How does a small protein hold on to a mostly helical surface where acidic side chains lie beside nonpolar ones? Burying the nonpolar groups is favorable, but any charge that loses its water needs a partner in return. The target here is a tail assembly chaperone from Kitasatospora cheerisanensis KCTC 2395, and the binder is a 115-residue nanobody. Every structure and binding outcome below is predicted by computation, not measured.

Target sequence: MTNTPVSLAGLMQEAEQTYTGLPIELRAGGTATLLNPVMLDDETREHAVELMAALDAADGTSIGDQVDAVRTALVSVADDQDAVHEEIRDWPVPALLLVLQHYMKAVQLGEASSSSS

Starting binder: EVQLVESGGGLVQTGDSLRLSCAASGSDISDYSMAWFRQAPGKQRELVARVNPDGSTRYADFAKVRFTISRDTAKQTVYLQMSSLRPEDTAVYYCAVLELFSAYWGQGTQVTVSS

Predicted starting complex, target first:
């Protein structure tokens, strides 16, 4: 039995499977992924965190402003921001709210699995 | 547990300056990204400015010229200096600690700018 040293490449392969995102199907073909914030570069992650924090505090916000904020936040976490922007810019309100709900659930799975009270 | 208390809001006139303060307790704010957000009635709460642990800052486009965020770690206080205020700056201003999946908010301080 040998102790195999850890490598950056091996850890990043493991990270892709650990910090999952939400894949979405593109009408133009193929898929894009709304990434787990951990997988974003530092500047992009900080911007996404700001946008998501604002969504969480949406009490009193008009539906039109909420929808615009949701689109902006979803694009901010996309692996292909142009493709996601083009895909969701005309999505109806229920689809945007549901995909946000699915995204939040997908990125929190690893955090909640063992922390039941 | 961090607690945030905003102060310094009030009624001012177009063109005035105002400094908001956010006193923090319970944790050392130098370890966190701290931010000011604002929310007008019916509008989405939006970033105004952020200061990071390394001292770097980020501003919303509307704030870049007129507002300055700063931090005094000895006093555990974050400031927002606002100048050249306009009626569209009327909002409740919130101090926040930003974390990866959550934010902690203060109670907010009302800023009202009359024409």
């Amino acid at each position: 039995m040998t102790n195999t040293p850890v490598s950056l490449a091996g850890l990043m392969q493991e990270a892709e499977q650990t910090y999952t995102g939400l894949p979405i199907e593109l009408r133009a073909g193929g898929t894009a992924t709304l990434l787990n914030p951990v997988m974003l570069d530092d500047e992009t992650r900080e911007h996404a965190v700001e946008l998501m924090a604002a969504l969480d505090a949406a009490d009193g916000t008009s539906i039109g402003d909420q929808v615009d904020a949701v689109r902006t936040a979803l694009v901010s976490v996309a692996d292909d921001q142009d493709a996601v922007h083009e895909e969701i810019r005309d999505w109806p309100v229920p689809a945007l709210l549901l995909v946000l709900q699915h995204y939040m659930k997908a990125v929190q799975l690893g955090e909640a699995s063992s922390s039941s009270s | 547990e961090v607690q945030l208390v905003e102060s310094g809001g009030g009624l001012v006139q177009t063109g005035d300056s105002l400094r908001l303060s956010c006193a923090a307790s319970g944790s050392d704010i130098s370890d966190y990204s701290m931010a000011w957000f604002r929310q007008a009635p019916g509008k989405q709460r939006e970033l105004v400015a952020r200061v990071n642990p390394d001292g770097s800052t980020r501003y919303a486009d509307f704030a870049k010229v007129r507002f300055t965020i700063s931090r005094d770690t000895a006093k555990q206080t974050v400031y927002l200096q606002m100048s050249s205020l306009r009626p569209e700056d009327t909002a409740v201003y919130y101090c926040a600690v930003l974390e990866l999946f959550s934010a902690y908010w203060g109670q907010g301080t009302q800023v009202t700018v009359s024409s």

Residues are numbered sequentially along each chain, not by an antibody scheme. Each round edits the parent sequence, meaning the best binder so far, and is compared with it.

In the starting model, binder framework residues Q39, G42 and K43 hydrogen-bond to the target loop from D59 to S62. In the binder's CDR2 loop, R50 and R58 form salt bridges with target E50. In its CDR3 loop, L100 and F101 rest against target P37.

## Round 1: R58V and F101Q

How do R58V and F101Q together change affinity for the target?

Result: They probably lower it sharply. In the parent, binder R58 touches target H47 and pairs with E50, while binder F101 lies against target P37 and V107. The variant has no reliable docked structure. It gives up both a charge pair and an aromatic contact, so either loss could be responsible. The parent stays.

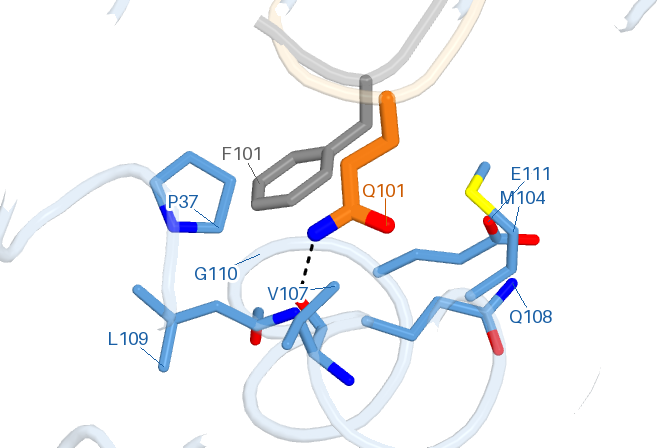
F101Q near target P37, M104 and V107, with the old side chain gray, the new one orange and target residues blue. Only one of the repeated predictions is pictured each time, with dashes for its possible hydrogen bonds; the text follows the consensus of the predictions, so the two can differ.

## Round 2: F101R

Does F101R reduce the binder's affinity?

Result: No, it is predicted to raise it. Binder position 101 trades target P37 and V107 for Q108 and L109, and binder F37 gains contact with target A54. Arginine's long stem may supply packing while its charged tip stays near water. F101R joins the parent sequence.

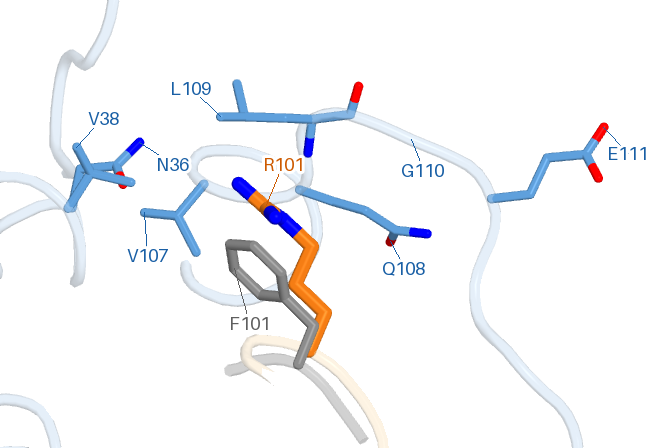
F101R beside target V107, Q108 and L109.

## Round 3: L98I

How does L98I compare with the parent sequence?

Result: It probably underperforms. Binder L98, in CDR3, only grazes target V49, E50 and A53, and isoleucine grazes just the first two. So small a contact change explains little, though branching nearer the backbone may disturb the loop. Leucine is retained.

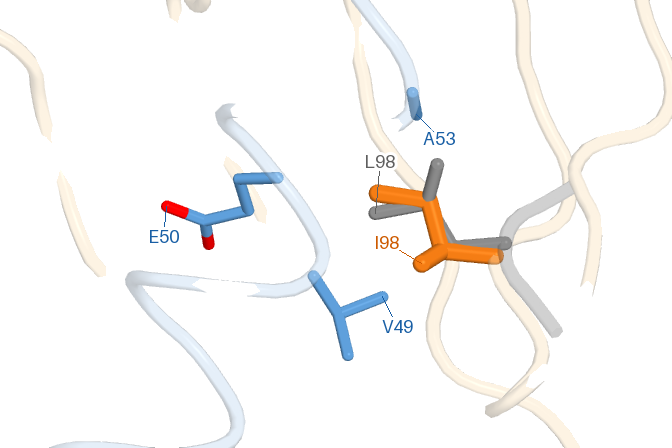
L98I beside target V49, E50 and A53.

## Round 4: R50A and L98P

Do R50A and L98P raise, lower or preserve binding?

Result: They lower predicted binding greatly, and no trustworthy complex emerges. Binder R50 normally hydrogen-bonds to the backbone of target E46 and pairs with E50, which an alanine side chain cannot do. Proline at 98 also constrains the CDR3 backbone. The effects cannot be separated, and neither edit is kept.

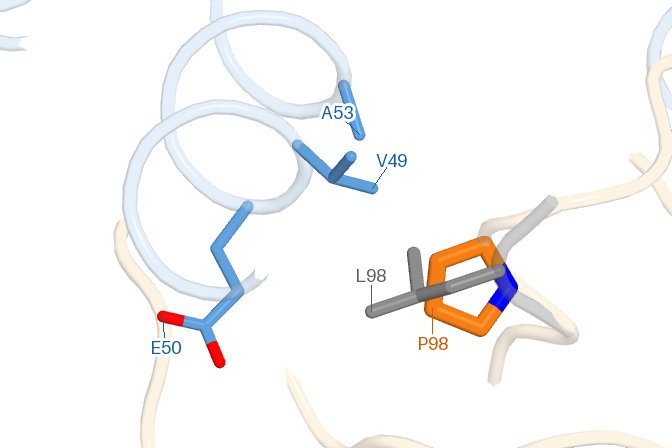
L98P, laid onto the parent's pose, near target V49, E50 and A53.

## Round 5: L100M

True or false: would L100M boost affinity?

Result: False; predicted affinity falls steeply. Binder L100 leans on target R45 in this parent, and with methionine the model finds no convincing placement. Both side chains are nonpolar and similar in size, so the contacts do not explain the drop. The parent is unchanged.

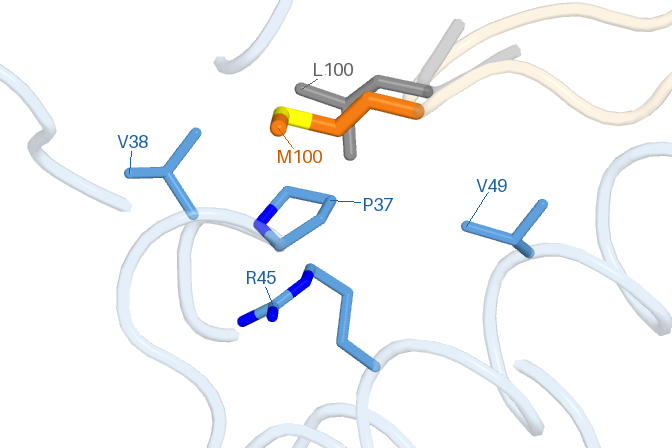
L100M near target P37, V38, R45 and V49.

## Round 6: S102T and Y104N

How do S102T and Y104N change affinity?

Result: They probably lower it by a wide margin. Binder S102 has no lasting target contact, and binder Y104 merely brushes target S113, S115 and S116. Even so, the variant cannot be docked with confidence. These residues may help shape CDR3, something their contacts would not reveal. Both edits are dropped.

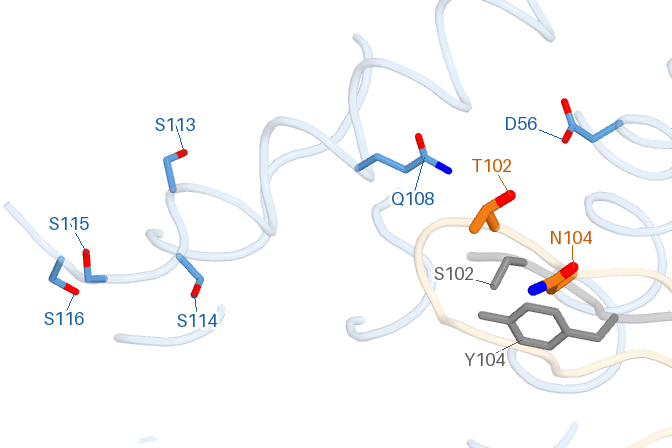
S102T and Y104N with target D56, Q108 and S113 to S116.

## Round 7: R58D and S102G

Do R58D and S102G reduce affinity?

Result: Yes, the predicted reduction is large, and the binding position becomes uncertain. Binder R58 hydrogen-bonds to target H47 and pairs with E50, so aspartate would bring like charges together. Glycine at the noncontacting position 102 may also loosen CDR3. The parent stays.

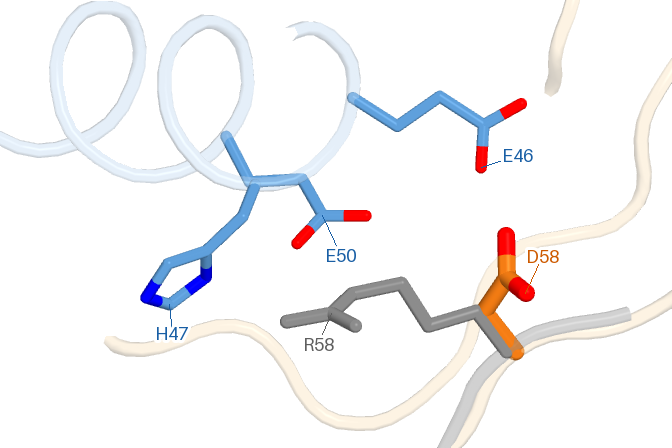
R58D, laid onto the parent's pose, beside target E46, H47 and E50.

## Round 8: R50S

How does R50S compare with the parent sequence?

Result: It probably underperforms. Serine still hydrogen-bonds to target E50, but the salt bridge and the bond to the E46 backbone disappear. Elsewhere, binder K43 loses its salt bridge with target D65, and binder R101 leaves target L109. A short polar group seems only a partial substitute for arginine's reach and charge, and R50 is retained.

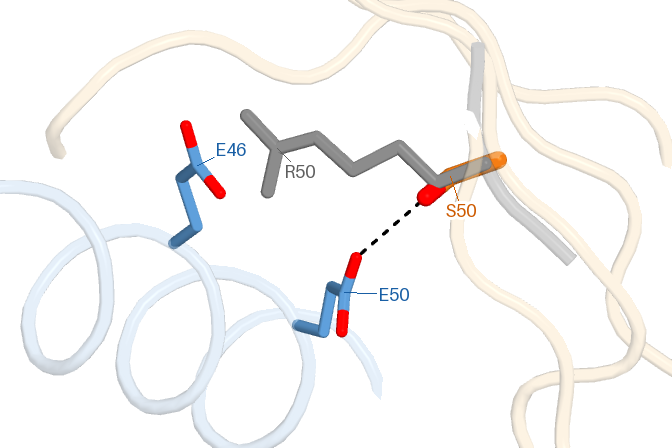
R50S beside target E46 and E50.

## Round 9: R58S and S102L

Do R58S and S102L raise, lower or preserve binding?

Result: They are expected to lower it severely, with no dependable model of the complex. Serine cannot replace binder R58's salt bridge to target E50, and leucine adds bulk where S102 had no regular partner. Losing arginine is a plausible cause, but the pair does not isolate it. Neither edit is kept.

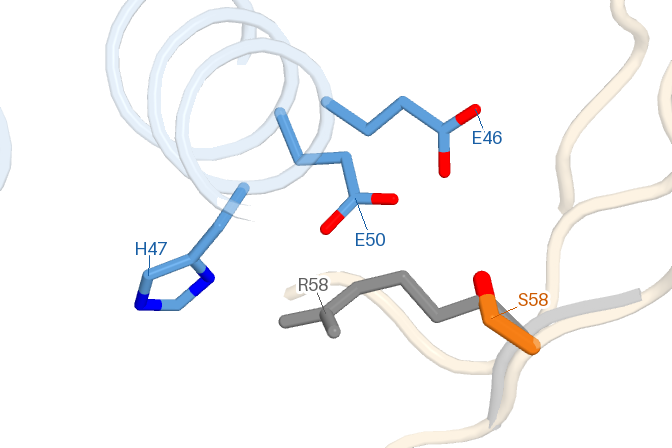
R58S, laid onto the parent's pose, near target E46, H47 and E50.

## Round 10: R101L and S102G

True or false: would R101L and S102G boost affinity?

Result: False; computed affinity drops sharply. Leucine meets target P37, M104 and V107 instead of Q108 and L109, while glycine, like serine, finds no consistent partner. The whole binder shifts, breaking the hydrogen bonds from its Q39 and G42 to target T61 and S62. New nonpolar contacts apparently do not pay for that disruption. The parent stays.

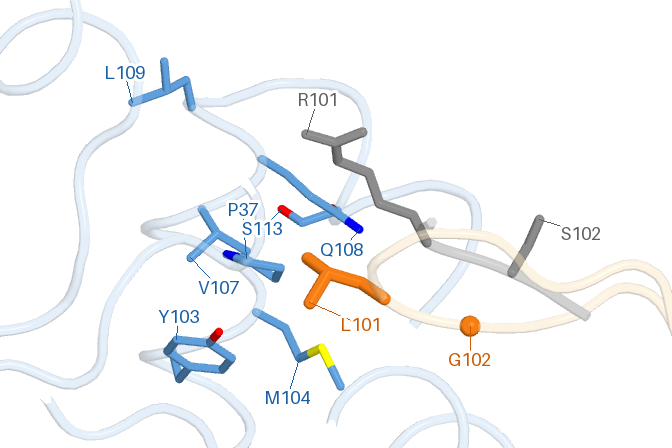
R101L and S102G near target P37, M104, V107, Q108 and L109.

## Round 11: L100E

How does L100E change affinity?

Result: It probably lowers it greatly. Binder L100 touches target R45, so glutamate might seem to offer a salt bridge, yet no credible complex is predicted. Nearby target P37, V38 and V49 may make a poor setting for a charge, although this parent does not accept methionine here either. The edit is discarded.

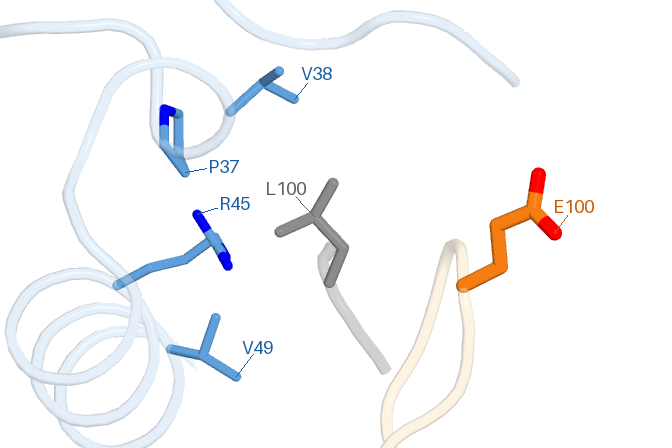
L100E, laid onto the parent's pose, near target P37, V38, R45 and V49.

## Round 12: N52M and R101Y

Do N52M and R101Y reduce affinity?

Result: No, they are predicted to raise it. In CDR2, M52 packs against target E46, replacing asparagine's hydrogen bond. Binder Y101 keeps target L109, gives up Q108 and settles among P37, A48, V49, M52, Y103 and M104, also hydrogen-bonding to Y103. A ring with a polar tip seems well suited to this largely nonpolar pocket.

Binder R50 and R58 gain salt bridges to target E46 and E43, respectively, and binder G42 gains a backbone bond to target G60. Contacts from binder F37 to target E50 and from binder R58 to target H47 are lost. The edits share the credit, and both enter the parent sequence.

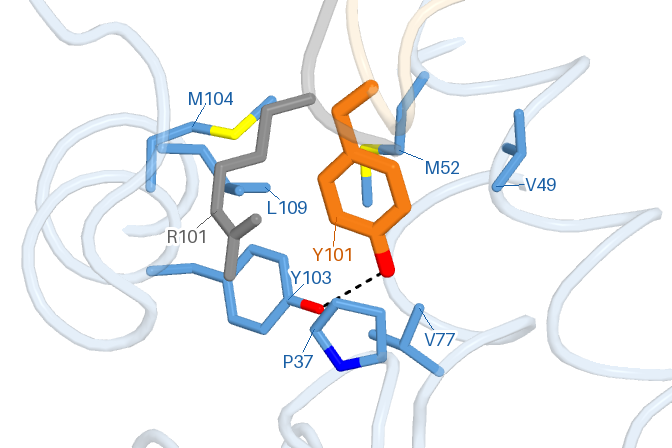
R101Y among target P37, V49, M52, Y103, M104 and L109.

## Round 13: R50I

How does R50I compare with the parent sequence?

Result: It probably falls far short, and its docking is unreliable. Binder R50 now pairs with both target E46 and E50 and bonds to the E46 backbone. Isoleucine offers neither charge nor a side-chain hydrogen bond, which may explain why it costs more than serine did in the earlier parent. R50 stays.

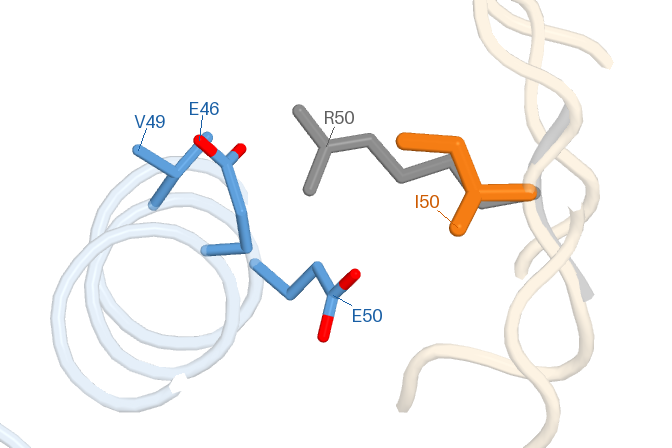
R50I, laid onto the parent's pose, beside target E46, V49 and E50.

## Round 14: R58S and L100Y

Do R58S and L100Y raise, lower or preserve binding?

Result: They lower predicted binding steeply, leaving no well-defined complex. Serine removes the charge that binder R58 presents to target E43 and E50. Tyrosine may also crowd the spot where binder L100 meets target P37. Either could matter, and both are dropped.

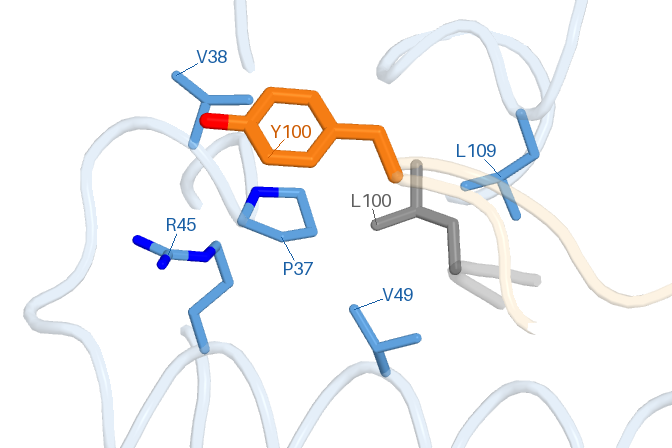
L100Y near target P37, R45, V49 and L109.

## Round 15: R58D and Y101D

True or false: would R58D and Y101D boost affinity?

Result: False; expected affinity plunges, and the model cannot settle on a placement. Binder D58 would face target E43 and E50, while D101 would replace the pocket-filling ring with a small charged group. Repulsion and the cost of burying a charge are both plausible causes. The parent stays.

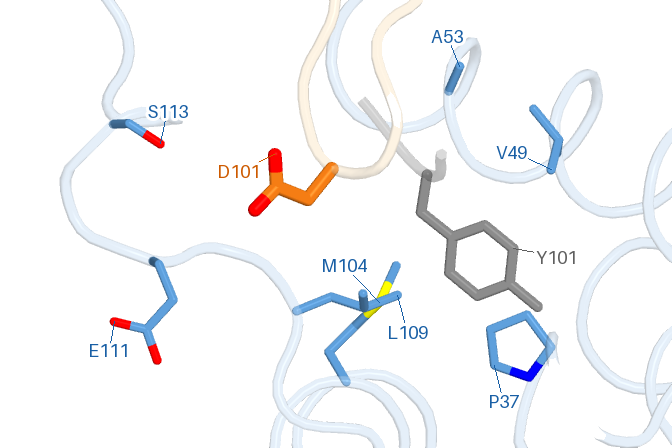
Y101D, laid onto the parent's pose, near target P37, V49, M104 and L109.

## Round 16: L100M and S102Y

How do L100M and S102Y change affinity?

Result: They probably raise it. Binder M100 keeps leucine's contact with target P37 and adds L109. Binder Y102 lies against target M104, where serine only skimmed A53 and D56. Binder Q44 loses contact with target T61, but broader nonpolar coverage seems to outweigh that.

L100M alone did badly in round 5, so its effect may depend on its neighbors, or Y102 may supply the gain. Both edits are carried forward.

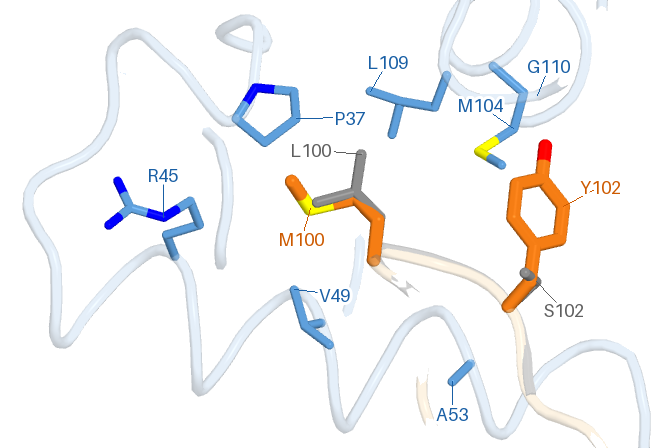
L100M and S102Y near target P37, A53, M104 and L109.

## Round 17: Y102D

Does Y102D reduce affinity?

Result: Yes, the predicted loss is large. The binder's packing against target M104 disappears, and aspartate hardly reaches target G110. This single edit suggests that the ring matters in this parent, though the new negative charge may add its own penalty. Y102 stays.

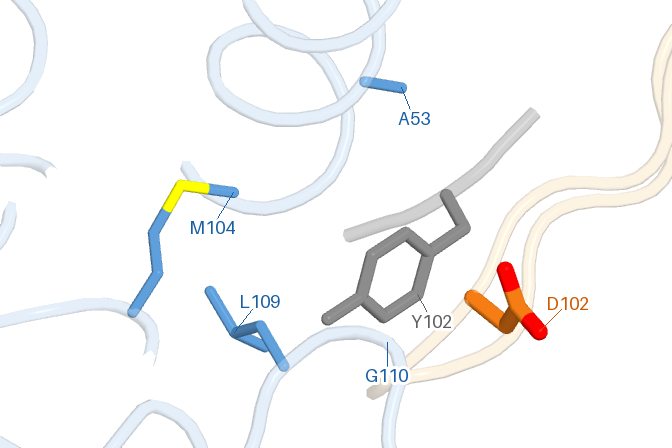
Y102D near target A53, M104, L109 and G110.

## Round 18: Y101F and Y102Q

How do Y101F and Y102Q compare with the parent sequence?

Result: They probably underperform. Binder F101 preserves the pocket contacts but lacks the hydroxyl that bonds to target Y103. Binder Q102 leaves target M104 and only brushes A53 and D56. Either loss could explain the decline, and both tyrosines are retained.

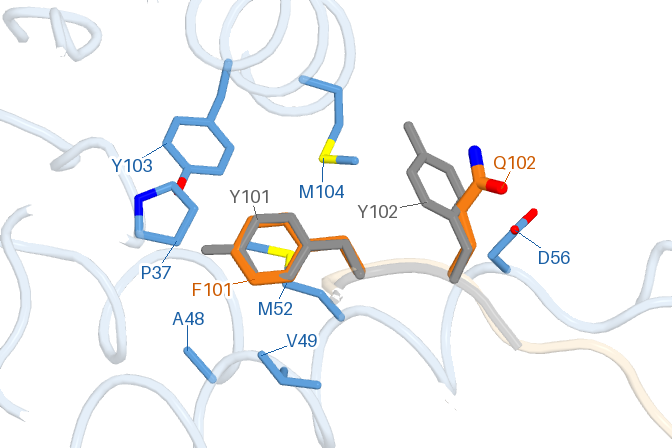
Y101F and Y102Q with target P37, V49, M52, D56, Y103 and M104.

## The resulting design

The best design comes from round 16 and differs from the start by N52M, L100M, F101Y and S102Y. It is predicted to bind far better than the starting nanobody, with a confidently modelled interface.

Final binder: EVQLVESGGGLVQTGDSLRLSCAASGSDISDYSMAWFRQAPGKQRELVARVMPDGSTRYADFAKVRFTISRDTAKQTVYLQMSSLRPEDTAVYYCAVLEMYYAYWGQGTQVTVSS

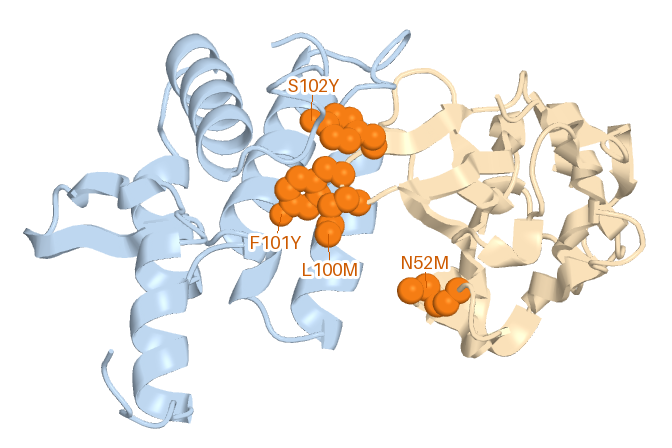
The final complex, with the target pale blue, the binder pale orange and side chains that differ from the start as orange spheres.

## What this target wants

The predictions favor long, positive side chains at binder positions 50 and 58, facing target E43, E46 and E50. The evidence is direct for R50, whereas R58 is only ever replaced alongside another edit.

At the nonpolar patch, they favor tyrosine at binder 101, filling the pocket around target P37, V49, M52 and M104 and bonding to Y103, with another tyrosine at 102 covering M104. Methionines at binder 52 and 100 fit this combination, but neither shows a benefit alone. Binder Q39, G42 and K43, never edited, hold the target's D59 to S62 loop through hydrogen bonds that appear worth preserving.

The predictions argue against removing either CDR2 arginine, placing acidic residues at binder 58 or 100 to 102, and replacing L98 with isoleucine. They also discourage gaining CDR3 contacts at the expense of the framework's hold on the target.